# Reading a Binder Interface on a PIN Domain, Swap by Swap

The surface in play is a mostly greasy patch on a bacterial PIN domain-containing protein, where strand residues meet proline-rich loops and a few helix side chains. A 64-residue, three-helix minibinder covers it. PIN domains are best known as nucleases.

Every structure here is modelled, and every reported effect on binding comes from a computed interface score, not an experiment.

Target sequence: MAFYLLDTGILIHIVRASALAVEIENKYSLSKPPNISLTSIISKAEILSFSVQRNWGDKNNEKLKDILRHIPIVDINYDKIIQKYAEIAAYSIGKHPTIKLPPGESASNLKDNDIWIASTASVLNAKLLTLDKDFLSLDKVFVDVVYIPQIPNK

Starting binder sequence: MERVERLMEEIIREYLRHGIANAGLAAALMEAIPEEGVSPEETRRVGEELARRLREAIEERLRQ

Computed backbone of the complex, before any changes:
């Protein structure tokens, strides 16, 4: 049994029914019990904004609505997630009191939204599925990060 | 398995009420599984049952 937290990039690929989305499902069985796939309310906001920015048509927006109805959304208004946010934010700039950045590593490039998503995954003990290598700075420290590099399909 | 079952019921009830997966209940479930000595086979069955109940709850909310 594993919880997967799907970030915004993964959701975009699922909406598009891309070859990468098919490969991810085959490898991780995201839709197959006993695994349970979730997404953050932050990722819902980001993909809705992405739809506006890209001026998506009715077909893509109906797919988006269908997907968001069928993937349970996790809220961020929970004290443990808020407290984890404070820890990960401090860690990302080298100011966590006890958990230090690895030697030779600079502060991470994580945005505020990324820290909310990572904090959610950390509290749920979920595997964070992401295309964004910026999350790798948190791997095995706060979050189990499943990084998916984009590989062009022929 | 009594606490695990109760937490699953609470997760589903909160989802039906609010349309949001409650992070605290999900985290509590993940903590309860090892605390109650749930075997790997039983853990798989818990995941299968929770996934089934979530799918049913999603479908019920879509009818509202």
């Amino acid at each position: 049994m594993a919880f997967y937290l799907l970030d915004t990039g993964i959701l975009i690929h699922i909406v598009r029914a891309s070859a990468l989305a098919v490969e991810i499902e085959n490898k991780y069985s995201l839709s197959k019990p006993p695994n349970i796939s979730l997404t953050s309310i932050i990722s819902k906001a980001e993909i809705l904004s992405f739809s506006v920015q890209r001026n998506w048509g009715d077909k893509n927006n109906e797919k988006l609505k269908d997907i968001l109805r069928h993937i349970p959304i996790v809220d961020i208004n929970y004290d443990k997630i808020i407290q984890k946010y404070a820890e990960i934010a401090a860690y990302s700039i080298g100011k966590h009191p006890t958990i230090k950045l690895p030697p030779g590593e600079s502060a991470s490039n994580l945005k505020d939204n990324d820290i909310w998503i990572a904090s959610t995954a950390s509290v749920l003990n979920a595997k964070l599925l992401t295309l964004d290598k910026d999350f790798l700075s948190l791997d095995k420290v706060f979050v189990d990060v499943v990084y998916i590099p984009q590989i062009p399909n022929k | 398995m009594e606490r695990v079952e109760r937490l699953m019921e609470e997760i589903i009830r909160e989802y039906l009420r609010h349309g949001i997966a409650n992070a605290g209940l999900a985290a509590a479930l993940m903590e309860a599984i090892p605390e109650e000595g749930v075997s790997p086979e039983e853990t798989r069955r818990v995941g299968e049952e929770l996934a089934r109940r979530l799918r049913e709850a999603i479908e019920e909310r879509l009818r509202q």

In the starting model, binder helix 2 lies over the target's F3, Y78 and V123. Helix 3 runs along the target's P33, P34 and I36, and its far end reaches R69, H70 and P72. The loop between helices 1 and 2 meets the target's I73 and D75. This design is the first "current lead"; a mutant replaces it only by scoring above it.

## E48P/I58F

Q: Both swaps sit on binder helix 3. E48 rests against the target's P33 and P34, while I58 covers H70 and P72. What do a proline and a larger aromatic ring do there?

A: The mutant scores far below the current lead, which stays. The model finds no dependable placement, so there are no new contacts to read. Proline lacks the backbone N–H that helices use, so it may disturb helix 3, but I58F could share the blame.

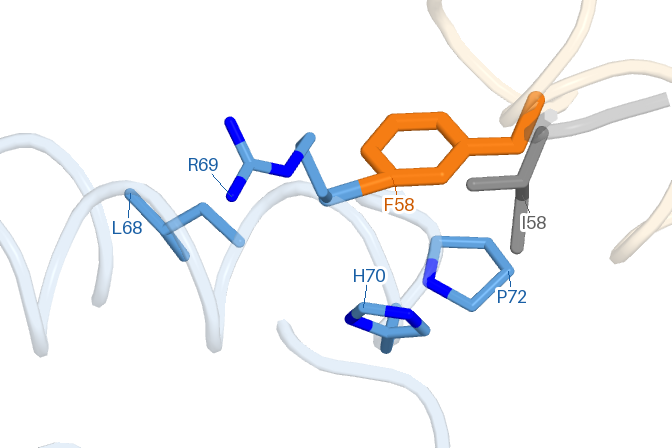
Binder swap I58F, with the old side chain in gray, the new one in orange and target residues L68, R69, H70 and P72 in blue. These views use one predicted model apiece and draw its polar contacts as dashes; the description keeps to bonds found in a majority of the models.

## E31A/I33V/R55M

Q: These binder residues have only light contacts: E31 with the target's K80, I33 with M1, and R55 with S31 and P33. Does trimming two and making the third greasy help?

A: This mutant is predicted to bind much more weakly, so the lead is unchanged. The binder settles in a different pose, where M55 meets the target's P72 and V74 while A31 and V33 touch nothing steadily. With the whole pose altered, no single swap can be blamed.

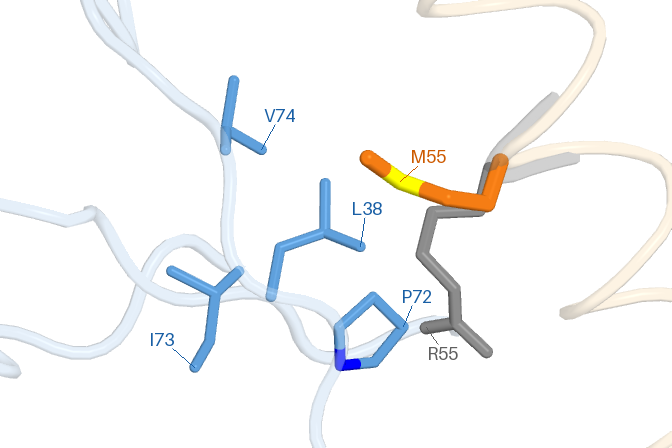
Binder swap R55M near target residues L38, P72, I73 and V74, with the old binder laid onto the new pose.

## I20V/A21L/Q64R

Q: In the loop after helix 1, I20 touches the target's I73 and D75, and A21 shares a backbone-to-backbone H-bond with I73. Q64, at the binder's tail, touches nothing. What happens when the loop's side chains are resized and the tail gains a charge?

A: The mutant scores above the lead and becomes the new one. V20 now only grazes I73, but L21 keeps the backbone H-bond and reaches the target's L38 and V74. That extra greasy contact may help, though the swaps are not separated.

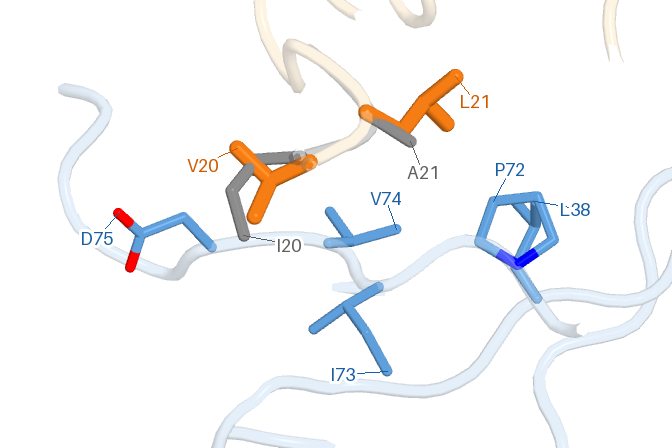
Binder swaps A21L and I20V beside target residues L38, P72, I73, V74 and D75.

## A23V/L29E/L54F

Q: A23 and L29 are on binder helix 2, L54 on helix 3. A23 touches the target's Y78, L29 brushes M1, and L54 sits against I36. Can this region take more bulk and a new charge?

A: It is predicted to bind far more weakly, and the lead holds. No reliable pose emerges. Replacing greasy L29 with a charged residue may be costly, but three swaps arrive together.

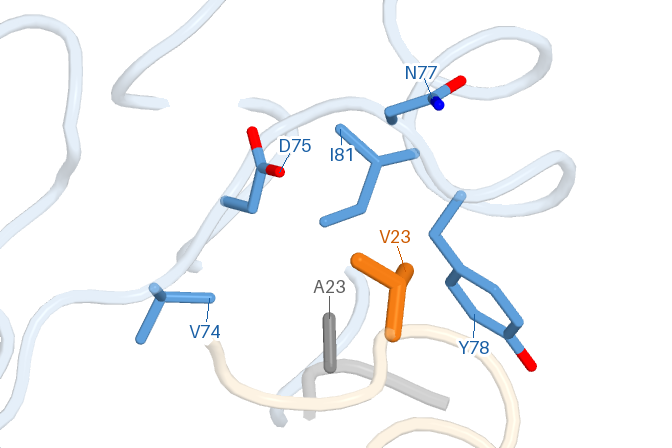
Binder swap A23V near target residues V74, D75, N77, Y78 and I81, laid onto the earlier design's pose.

## T43I/R44N/A51G

Q: All three lie on binder helix 3. T43 grazes the target's M1, R44 leans on P34, and A51 touches P33 and I36. What does this mix of greasier, shorter and smaller do?

A: The mutant scores below the current lead and is dropped. I43 now covers M1, and the N44 side chain H-bonds to M1's backbone while still touching P34. G51, however, barely meets I36 and loses P33, as expected without a side chain. That loss may outweigh the gains.

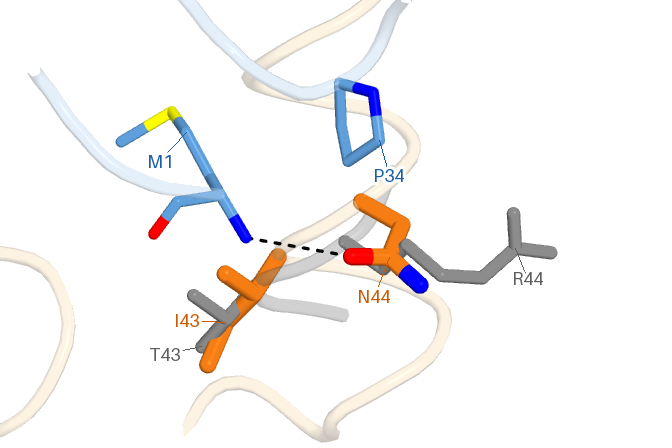
Binder swaps R44N and T43I beside target residues M1 and P34.

## V20I/L21A

Q: This mutant restores the starting loop pair but keeps R64. V20 only grazes the target's I73; L21 touches L38 and V74 and holds the backbone H-bond with I73. Is the earlier loop just as good?

A: Predicted binding is weaker, so the lead survives. I20 regains I73 and D75, and A21 keeps its backbone H-bond, but the contacts with L38 and V74 vanish. In this context, the smaller side chain probably gives up useful greasy contact.

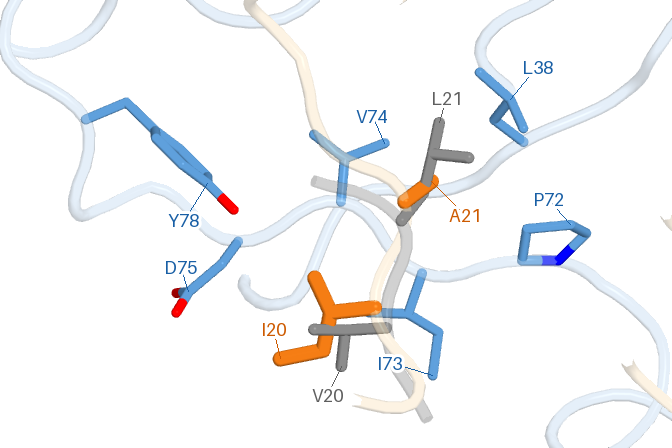
Binder swaps L21A and V20I near target residues L38, P72, I73, V74, D75 and Y78.

## M8L/L21A/T43V

Q: M8, on binder helix 1, has no steady target contact. L21 touches the target's L38 and V74 as well as pairing with I73, and T43 grazes M1. Does this combination fare better?

A: No: it scores far below the lead, which remains. The model offers no trustworthy pose, so contacts cannot explain the size of the drop.

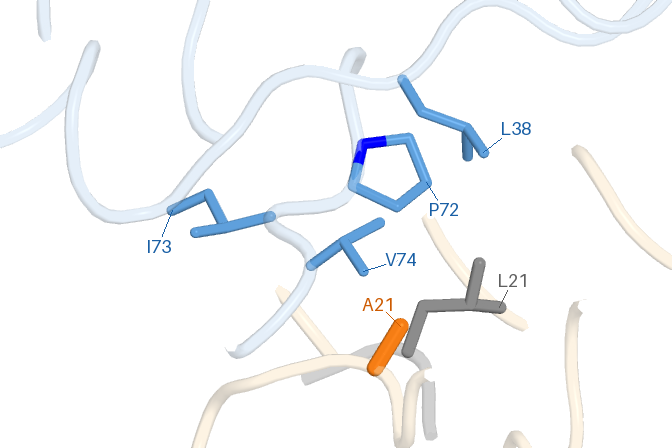
Binder swap L21A beside target residues L38, P72, I73 and V74.

## A23P/V46I/G47A/E59R

Q: A23, on binder helix 2, touches the target's Y78. On helix 3, V46 and G47 make only light contacts, mainly around M1, and E59 makes none. What does a proline on helix 2 do alongside three helix 3 swaps?

A: The mutant is predicted to bind much more weakly, leaving the lead in place. Yet P23 touches more of the target: V74, Y78, I81 and L124. A47 also covers M1 and P34, while R44 loses P34 and A51 loses P33. The contacts alone do not explain so large a fall.

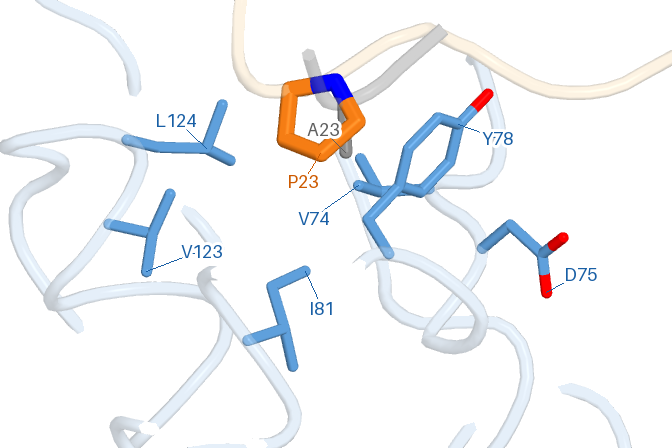
Binder swap A23P near target residues V74, D75, Y78, I81, V123 and L124.

## A23P/L50Y

Q: Here A23P comes with a single partner. L50, on binder helix 3, sits against the target's F3 and I36. Can tyrosine take its place?

A: This one also falls far below the lead, which carries on. Y50 still touches F3 and I36, and P23 again reaches V74, Y78 and I81. Proline's rigid backbone may be a liability at position 23, but neither swap is tested alone.

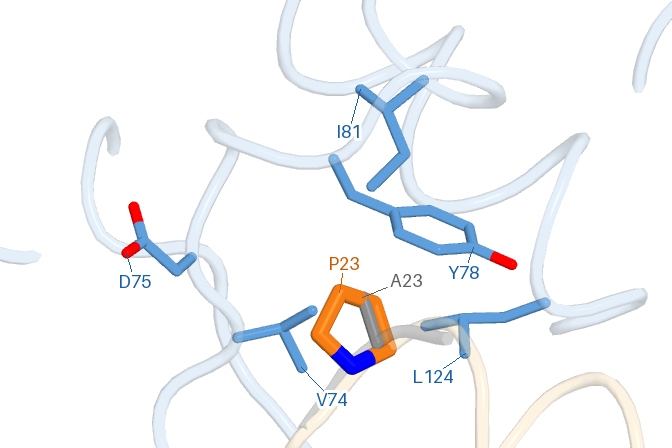
Binder swap A23P beside target residues V74, D75, Y78, I81 and L124.

## R44N/E48D/L50K

Q: On binder helix 3, R44 touches the target's P34, E48 covers P33 and P34, and L50 meets F3 and I36. What if all three change, with a lysine replacing the leucine?

A: Predicted binding drops sharply, and the lead stays. D48's side chain H-bonds to M1's backbone, but N44 and K50 only brush M1. Lysine's charge is probably a poor match for the greasy F3 and I36, which position 50 no longer touches.

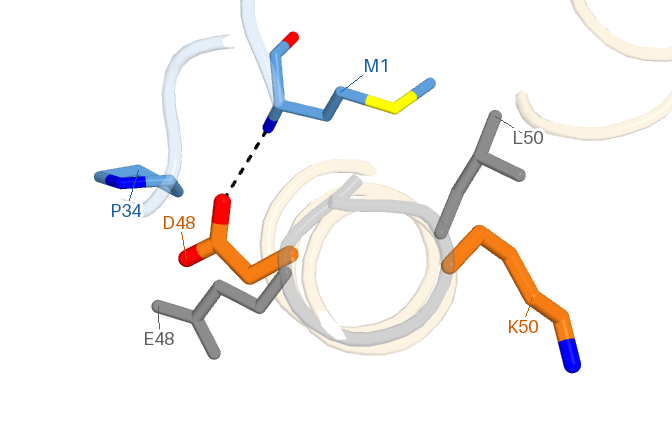
Binder swaps E48D and L50K near target residues M1 and P34, with the old binder laid onto the new pose.

## A27W/A51H

Q: A27, on binder helix 2, grazes the target's V123 and L124. A51, on helix 3, touches P33 and I36. Do two much larger side chains improve the fit?

A: The mutant scores level with the lead, so nothing is carried forward. W27 covers K80 and V123, while H51's side chain H-bonds to S31's backbone and touches K32, P33 and I36. Why these added contacts bring no predicted gain is unclear.

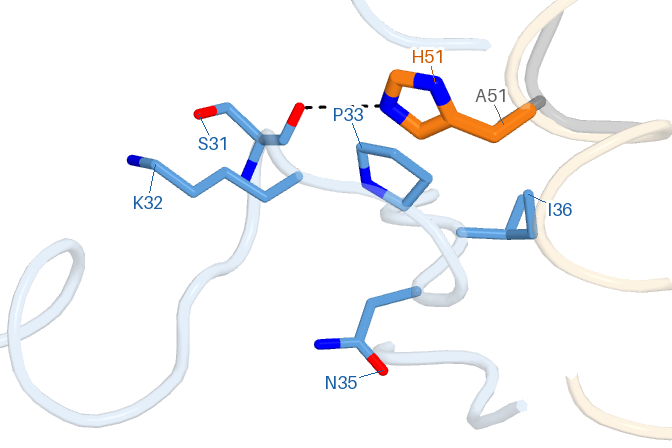
Binder swap A51H beside target residues S31, K32, P33, N35 and I36.

## V20I/A26L

Q: V20 returns to isoleucine, this time with L21 kept. A26, on binder helix 2, just brushes the target's F3 and L124. Is there room for leucine?

A: The mutant scores above the lead and replaces it. L26 now covers F3, V74 and L124, and I20 meets I73 and D75. The backbones of L21 and A23 also H-bond to D75. Leucine's larger greasy surface probably suits its neighbors, though V20I may contribute.

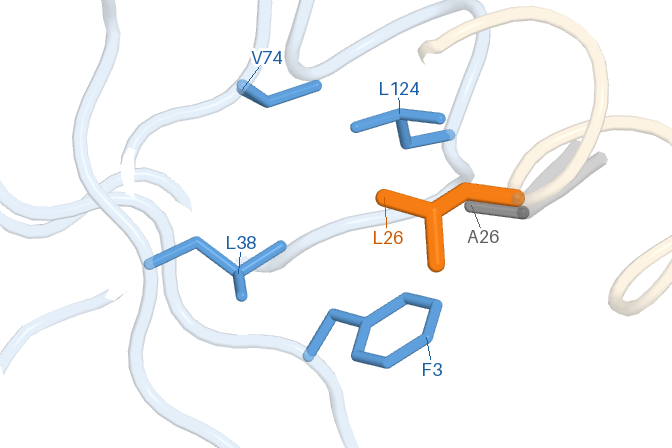
Binder swap A26L near target residues F3, L38, V74 and L124.

## I20F/A23F/L26M/L54Y

Q: I20 touches the target's I73 and D75; A23 contacts D75, partly through its backbone; L26 covers F3, V74 and L124; and L54 rests on P72. Can this side of the binder accept three aromatic rings and a methionine?

A: It is predicted to bind far more weakly, so the lead is kept. No dependable pose appears. Three bulky rings at once may simply be too much to fit, but the swaps cannot be told apart.

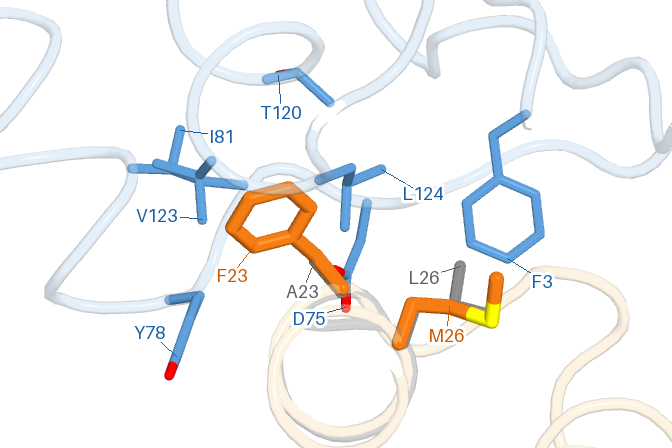
Binder swaps L26M and A23F near target residues F3, D75, Y78, I81, T120, V123 and L124, laid onto the earlier design's pose.

## E48R/L50D

Q: Binder helix 3 is probed again. E48 covers the target's P33 and P34, and L50 sits against F3 and I36. What follows from reversing one charge and adding another?

A: The score lands far below the lead, which is retained. R48 keeps only P34, and D50 trades F3 and I36 for M1. A charged residue probably makes a poor partner for that greasy pair.

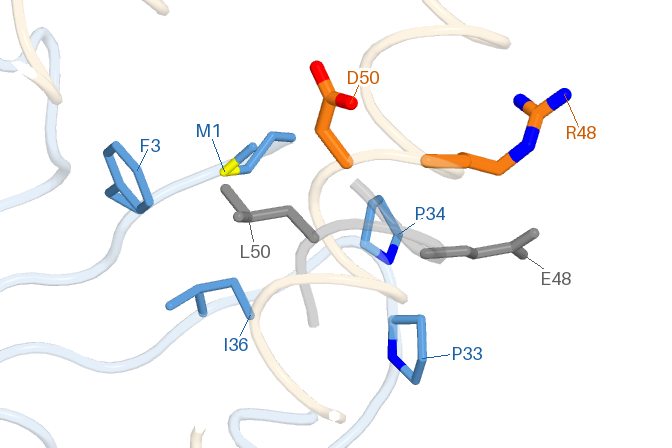
Binder swaps E48R and L50D beside target residues M1, F3, P33, P34 and I36.

## A27V/T43K

Q: A27, on binder helix 2, touches the target's Y78, and T43, on helix 3, grazes M1. Does a modest increase in size plus a positive charge help?

A: The mutant is predicted to bind more weakly, and the lead stands. V27 adds V123 to its contact with Y78, while K43 still only grazes M1. A23 shifts from touching D75 to touching Y78. These contacts give no clear reason for the decline.

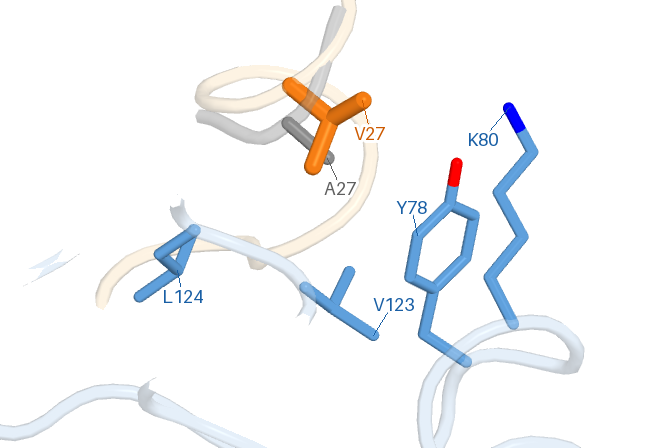
Binder swap A27V near target residues Y78, K80, V123 and L124.

## L21A/V38L/T43D/R64Q

Q: L21 touches the target's P72 and V74 and pairs with the backbones of I73 and D75. T43 grazes M1, while V38 and R64 touch nothing. What does this four-way change do?

A: It scores above the lead and takes over. A21 keeps V74 and the I73 backbone H-bond, while D43's side chain H-bonds to M1's backbone. Y15 also meets P72, and V46 meets M1. Aspartate's polar side chain may suit this spot, but the credit is shared.

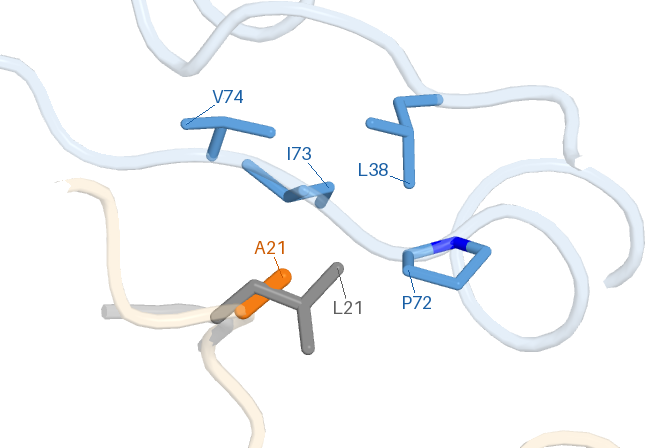
Binder swap L21A beside target residues L38, P72, I73 and V74.

## The overall best

The last mutant is the best design, and it scores far above the start. Positions 20, 21 and 64 are back to their starting residues, so the net changes are A26L, V38L and T43D.

Final binder sequence: MERVERLMEEIIREYLRHGIANAGLLAALMEAIPEEGLSPEEDRRVGEELARRLREAIEERLRQ

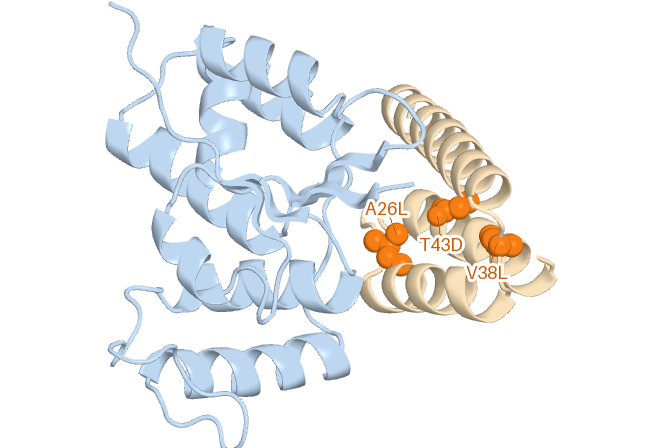
The whole final complex, with the target in pale blue, the binder in pale orange and the side chains that differ from the start as orange spheres.

## What this target wants from a binder

The predictions favor a greasy center. Binder L50 against the target's F3 and I36 looks best left as leucine: lysine and aspartate both lose that contact, and tyrosine keeps it without scoring well, though always alongside other swaps. Leucine at 26 suits F3, V74 and L124.

Around it, position 20 favors isoleucine or valine, and position 21 accepts alanine or leucine, with its backbone H-bond to I73 in every readable pose. Small alanine looks safest at 23, since valine, phenylalanine and proline appear only in mutants that score far lower. At 51, alanine or histidine keeps contact with P33 and I36, while glycine loses most of it.

At the edges, the model favors E48 beside P33 and P34, R44 on P34, and an acid at 43 to reach M1's backbone. In the final model, E31 also forms a salt bridge with K80. Greasy I58 and L62 cover the R69, H70 and P72 end.

The things to avoid are charge at 50, proline at 23 or 48, and aromatic rings at 20, 54 or 58. Most of these were tested only in combination, so they are cautions, not rules.